# Tuning a minibinder against a bacterial MmcQ/YjbR protein

The starting design was a 65-residue minibinder that lay against a bacterial MmcQ/YjbR family DNA-binding protein, mainly through its third helix and the following loop.

Target sequence: MTATKALTIDQLDTLCAALPGATRSIKWEVDLVWSVGGKMFVVYCTLGPERGRLSFKVDTDRFLELSDQPGMMAAPYMARAFWICVSEPERYASRTLAEHVRHSYTLVRSRLSKRMQASLPDA

Starting binder: MISEREMSRIIKEIIKKNGGEFTDEVQEEFIKLMQEKGVSKKEIFRFLRIFYLQYQAGFDDIEFQ

The two are predicted to dock like this:
């Protein structure tokens, strides 16, 4: 069986639900957002022509490289925070996208207040 | 007609009153207030998405273009 491409909502939910302290919300009726400590780490478009697009935070030293990849771009309104939008997720293995989401979670969690981080279970 | 600048001022005040976190309760309060002022749901949601994404990324000087 070949590796799957892109992430479905079910795959994203399964992945994020396993991350310590992660919480799910639907915003503006279209964006599925997973957050840790009240800070988002992944945004997924659930409806319309952009359905399936996935956005996440990346390391600053990888931002330019990733924004130049086919089917990836600087996330609209969030480039200055070093977020990438995967505009063509079907180009990427599900495992590769999942790794980006996990790393985004790590980056966002690491910037939470010490009090907030202490309140989260260890991974 | 309420501007994006004024909407930003209002939502920041609501955030401050609610402990500085951009919670669902803040969003609900903001939506109700904007609807009372006659702002369309479409305009409110466009504003909230643009504001939320940047504010949660750590910026308070929100760009709407």

The early part of that helix gathered around the target's Trp28, with salt bridges to nearby Glu29 and Asp31. Its later turns met target Met40, Tyr77 and Met78, and the loop reached target Arg80.

Nothing here was measured: all structures and effects on binding are computed predictions. Each step changed the parent sequence, meaning the best design so far.

## Step 1: Tyr52Phe

Tyr52, in helix 3, rested against target Lys27, Trp28 and Met40. Phenylalanine scored about level with the parent sequence and was not adopted. It kept the same partners, suggesting that the hydroxyl added little.

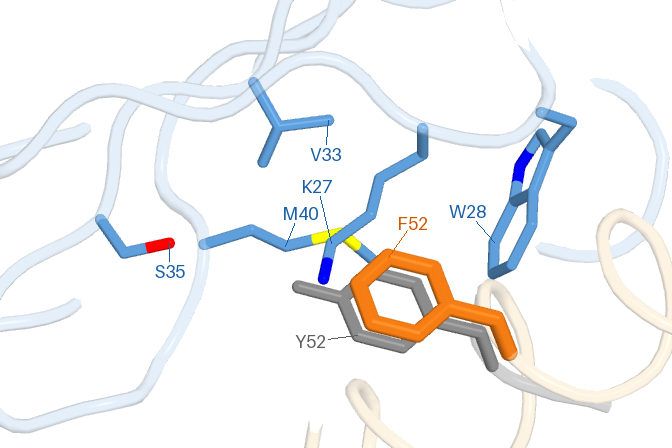
Tyr52Phe near target Lys27, Trp28 and Met40, with the old side chain gray, the new one orange and target residues blue. Dashes in these pictures mark polar contacts in a single prediction; only those that persist from model to model count as bonds in the text.

## Step 2: Arg49Val/Phe64Met

Arg49, in helix 3, lay on target Trp28 and formed a salt bridge with Asp31, while the binder's loop residue Phe64 grazed target Tyr77. The pair scored far below the parent sequence. No reliable binding arrangement emerged, so neither change could be singled out.

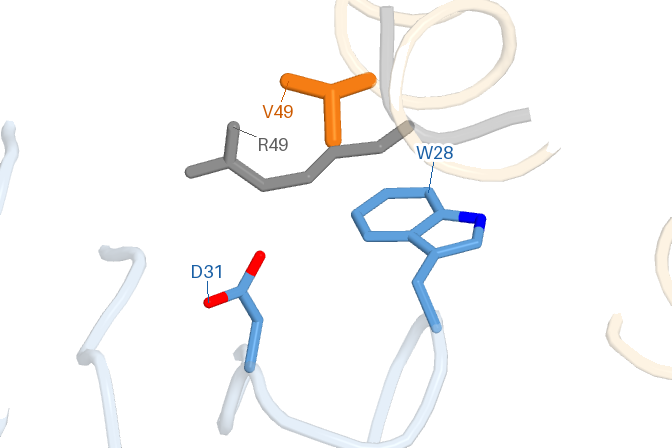
Arg49Val beside target Trp28 and Asp31.

## Step 3: Leu53Phe/Gln56Asn

Further along helix 3, Leu53 touched target Met40 and Met78, and Gln56 hydrogen-bonded to the backbone of target Gly38. Together, the changes were expected to enhance affinity greatly, and both entered the parent sequence.

Phe53 added target Trp28 and Val43 to the methionine contacts. Asn56 bonded to the target backbone at Gly38 and Met40, and its own backbone bonded to target Lys39. The larger ring probably filled a hydrophobic patch while the shorter amide fitted the backbone, though their shares could not be separated.

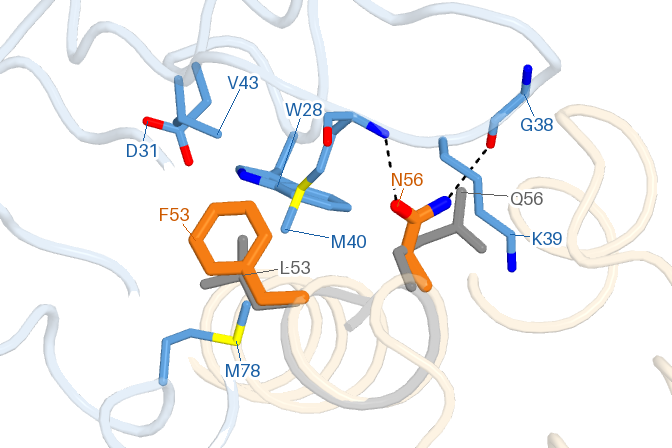
Leu53Phe/Gln56Asn among target Trp28, Gly38, Lys39, Met40, Val43 and Met78.

## Step 4: Gln54Lys/Glu63Asp

Gln54, in helix 3, touched target Tyr77 and hydrogen-bonded to Arg80, which also paired with Glu63 in the binder's loop. This combination was expected to hurt badly. Lys54 kept only the Tyr77 contact, and Asp63 found no lasting partner. Putting a positive charge near the arginine while shortening its acidic partner may explain the loss.

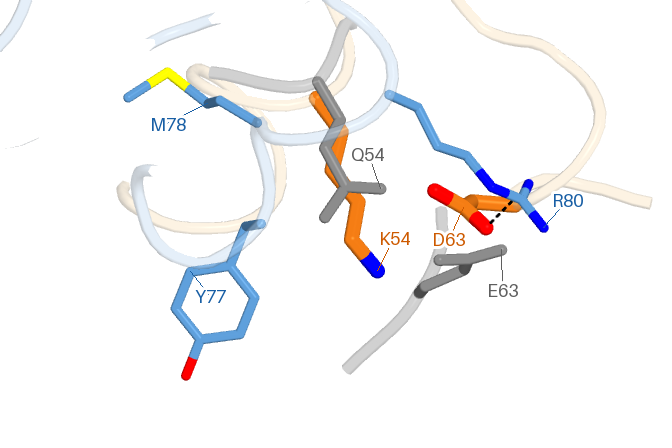
Gln54Lys/Glu63Asp with target Tyr77, Met78 and Arg80.

## Step 5: Gln27Val/Phe59Val

The binder's Gln27, in helix 2, brushed target Trp28, and its loop residue Phe59 covered target Arg80 and Ala81. The variant scored well below the parent sequence, a large setback. Val27 gained packing against Trp28, but Val59 hardly reached Arg80. Losing the broad ring may have outweighed that gain.

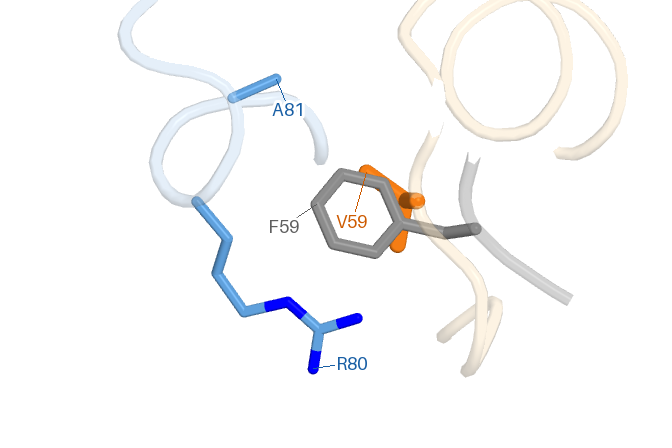
Phe59Val next to target Arg80 and Ala81.

## Step 6: Tyr55Trp

Tyr55 sat in helix 3 with no persistent target contact. Tryptophan was expected to help and was carried forward. It made no lasting contact either, so the interface does not explain the gain.

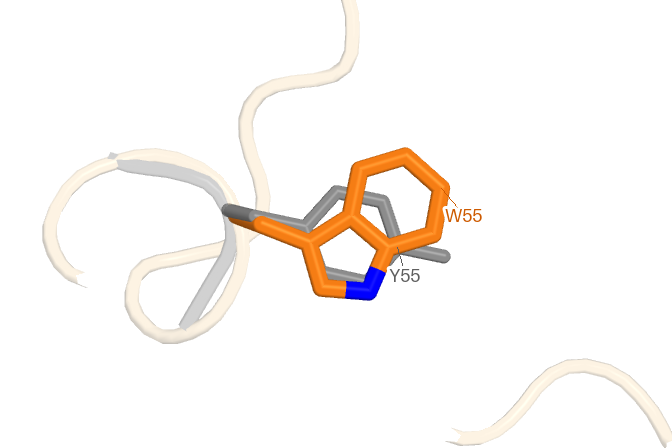
Tyr55Trp, with no target residue near enough to draw.

## Step 7: Arg49Lys

Arg49 leaned on target Trp28 and Asp31, pairing with the latter's charge. Lysine was expected to reduce affinity sharply. The salt bridge survived, but binder Leu48 left Trp28, and Asn56 lost its bonds to target Gly38 and Met40. Charge alone apparently did not preserve the helix's seating.

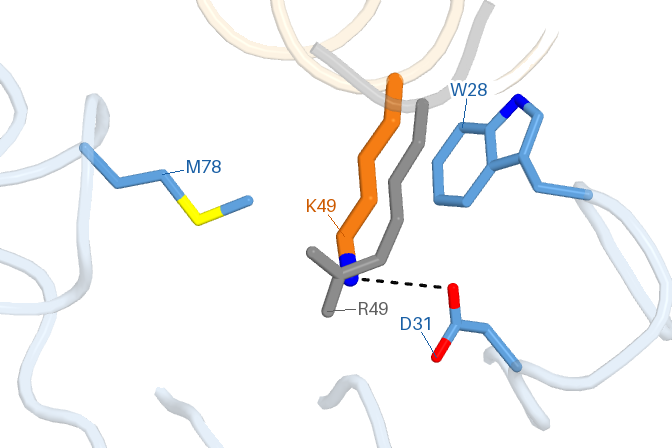
Arg49Lys with target Trp28, Asp31 and Met78.

## Step 8: Arg49Gly

The same arginine, spanning target Trp28 and Asp31, became glycine. This design scored far below the parent sequence. Gly49 had no salt bridge and only skimmed Trp28, and its flexibility may also have loosened the helix.

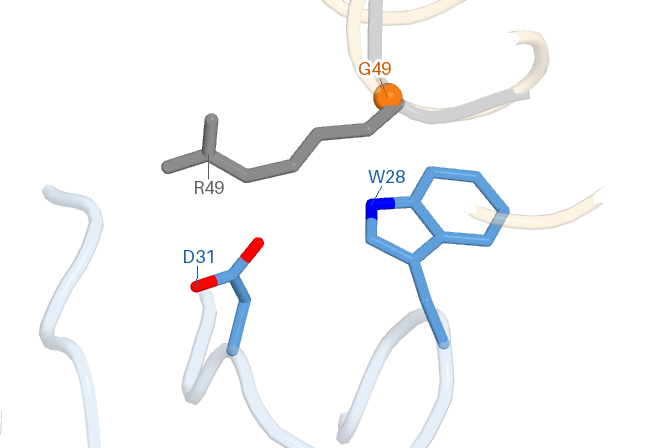
Arg49Gly alongside target Trp28 and Asp31.

## Step 9: Phe53Met/Asn56Glu

Phe53 contacted target Trp28, Met40, Val43 and Met78, while Asn56 hydrogen-bonded along target Gly38 to Met40. Replacing both was expected to hurt severely. Met53 reached only the methionines, and Glu56 traded the hydrogen bonds for a salt bridge with target Lys39. That charge pair seemingly could not replace the lost fit.

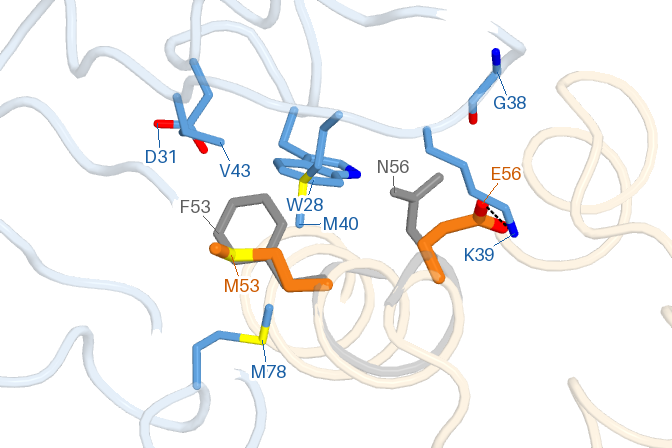
Phe53Met/Asn56Glu amid target Trp28, Lys39, Met40, Val43 and Met78.

## Step 10: Arg49Glu/Gln54Leu

Arg49 was paired with target Asp31, and Gln54 bonded to target Arg80. The double change scored far below the parent sequence and could not be placed on the target with confidence. Like charges at Asp31 and the missing hydrogen bond were both plausible causes.

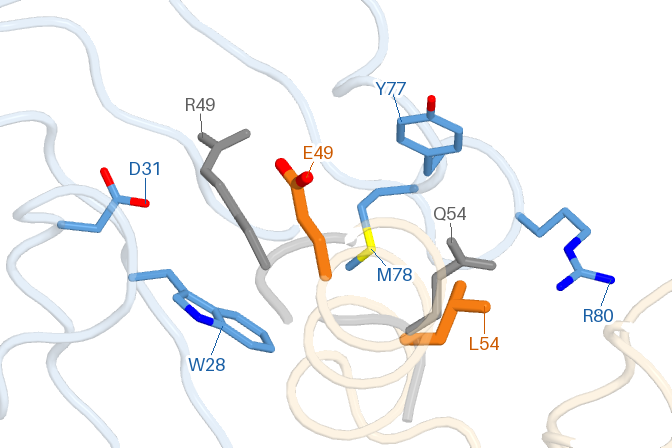
Arg49Glu/Gln54Leu with target Trp28, Asp31, Tyr77 and Arg80.

## Step 11: Ala57Leu

Ala57, late in helix 3, only just reached target Met78 and Ala81. Leucine was expected to enhance affinity and joined the parent sequence. It nestled against target Met40, Met78, Ala81 and Trp83, probably filling hydrophobic space that a methyl group had left open.

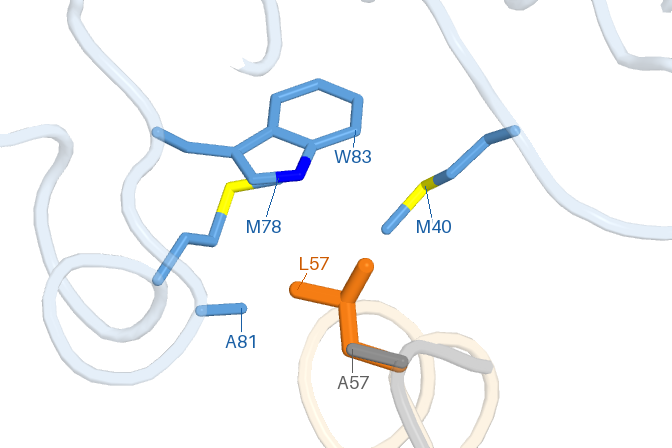
Ala57Leu among target Met40, Met78, Ala81 and Trp83.

## Step 12: Asn56Glu

Asn56 held its hydrogen bonds to target Gly38, Lys39 and Met40. On its own, glutamate was expected to reduce affinity. It made only glancing contact with that stretch, likely because it is longer and its charged side chain cannot donate a hydrogen bond.

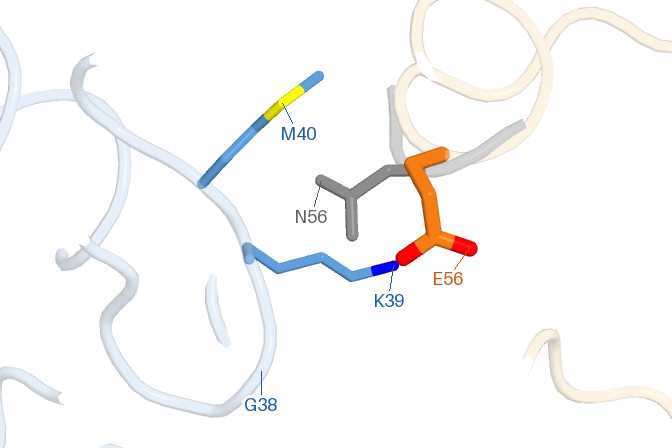
Asn56Glu beside target Gly38, Lys39 and Met40.

## Step 13: Gln54Ile

Gln54 linked target Tyr77 and Arg80. Isoleucine scored far below the parent sequence, with no dependable placement of the binder. The polar link to Arg80, which isoleucine cannot make, may have helped to position the helix.

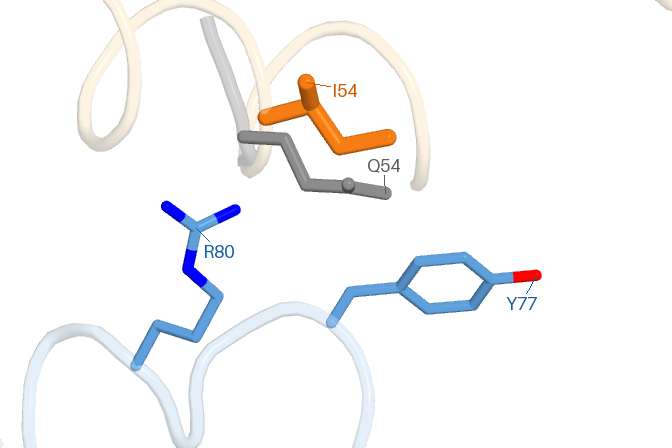
Gln54Ile near target Tyr77 and Arg80.

## Step 14: Arg49Val

Arg49 still lay on target Trp28 and paired with Asp31. Valine alone was expected to hurt. It lost the salt bridge but stayed against Trp28, which gained contacts from binder Phe22 and Gln27. That packing may explain a milder drop than with lysine or glycine, although the parent sequence also differed.

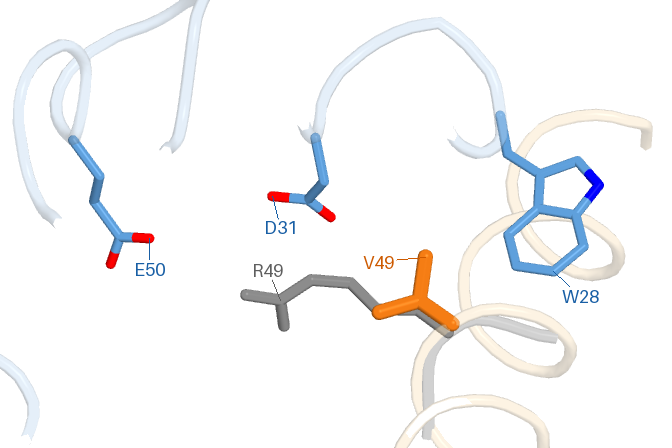
Arg49Val with target Trp28, Asp31 and Glu50.

## Step 15: Phe45Met/Glu63Asp

Phe45, in helix 3, touched target Trp28 and Glu29, and Glu63 paired with target Arg80. Predicted affinity was essentially unchanged, and the parent sequence stayed. Met45 kept the Trp28 contact, while Asp63 merely grazed target Tyr77 and Arg80. That salt bridge looked dispensable here, hinting that Gln54Lys was the larger problem in step 4.

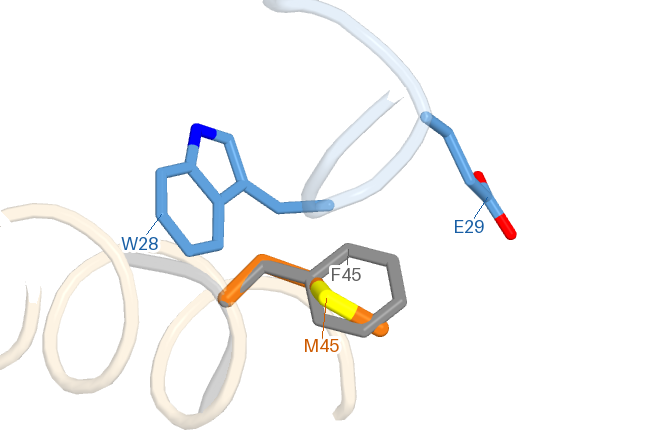
Phe45Met next to target Trp28 and Glu29.

## Step 16: Phe53Leu/Gln54Ile

Phe53 sat on target Met40, Val43 and Met78, and Gln54 engaged target Tyr77 and Arg80. The result scored far below the parent sequence and gave no trustworthy complex. Gln54Ile had done that alone, so the cost of leucine remained unclear.

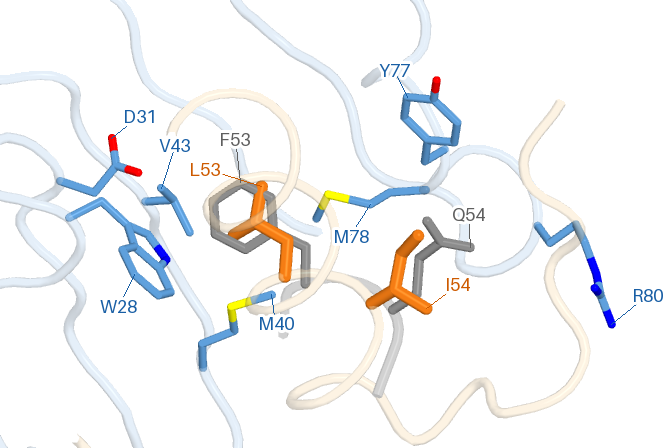
Phe53Leu/Gln54Ile among target Met40, Val43, Tyr77, Met78 and Arg80.

## Step 17: Phe45Tyr/Gln54Lys

Phe45 rested on target Trp28 and Glu29, while Gln54 met target Tyr77 and Arg80. These changes were expected to reduce affinity greatly. Tyr45 kept its neighbors, but Lys54 lost steady contact, and binder Asp61 and Glu63 lost bonds to Arg80. Repulsion between lysine and that arginine was a likely contributor.

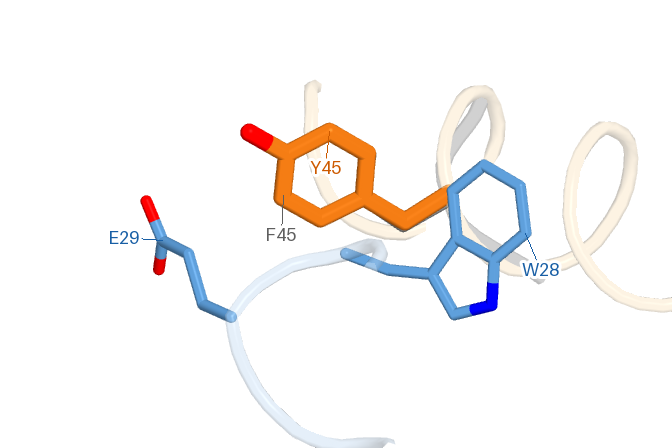
Phe45Tyr beside target Trp28 and Glu29.

## The resulting design: Leu53Phe/Tyr55Trp/Gln56Asn/Ala57Leu

The best design was the one from step 11. It scored far above the start, and its interface was predicted with confidence.

Final binder: MISEREMSRIIKEIIKKNGGEFTDEVQEEFIKLMQEKGVSKKEIFRFLRIFYFQWNLGFDDIEFQ

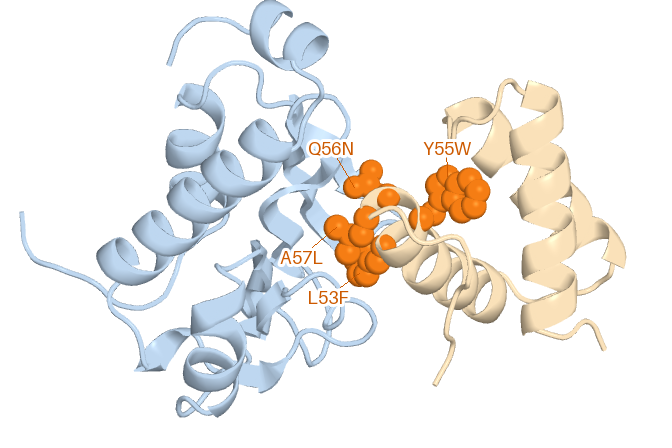
The final complex, with the target pale blue, the binder pale orange and side chains that differ from the start as orange spheres.

## What this target wants from a binder

The predictions favored generous hydrophobic packing around target Met40 and Met78, supplied by binder Phe53 and Leu57. Beside these, they favored neutral amides: Asn56 for the target backbone from Gly38 to Met40, and Gln54 for target Tyr77 and Arg80. At binder position 49, arginine outdid every alternative tried, combining contact with target Trp28 and a salt bridge to Asp31.

Binder positions 45 and 52 seemed to tolerate other bulky side chains against target Trp28. A ring at 59 appeared worth keeping, though it was changed only in a pair, and Trp55 was favored for no evident reason. The predictions argued against lysine or aliphatic residues at 54, glutamate at 56, and assuming that lysine can stand in for Arg49.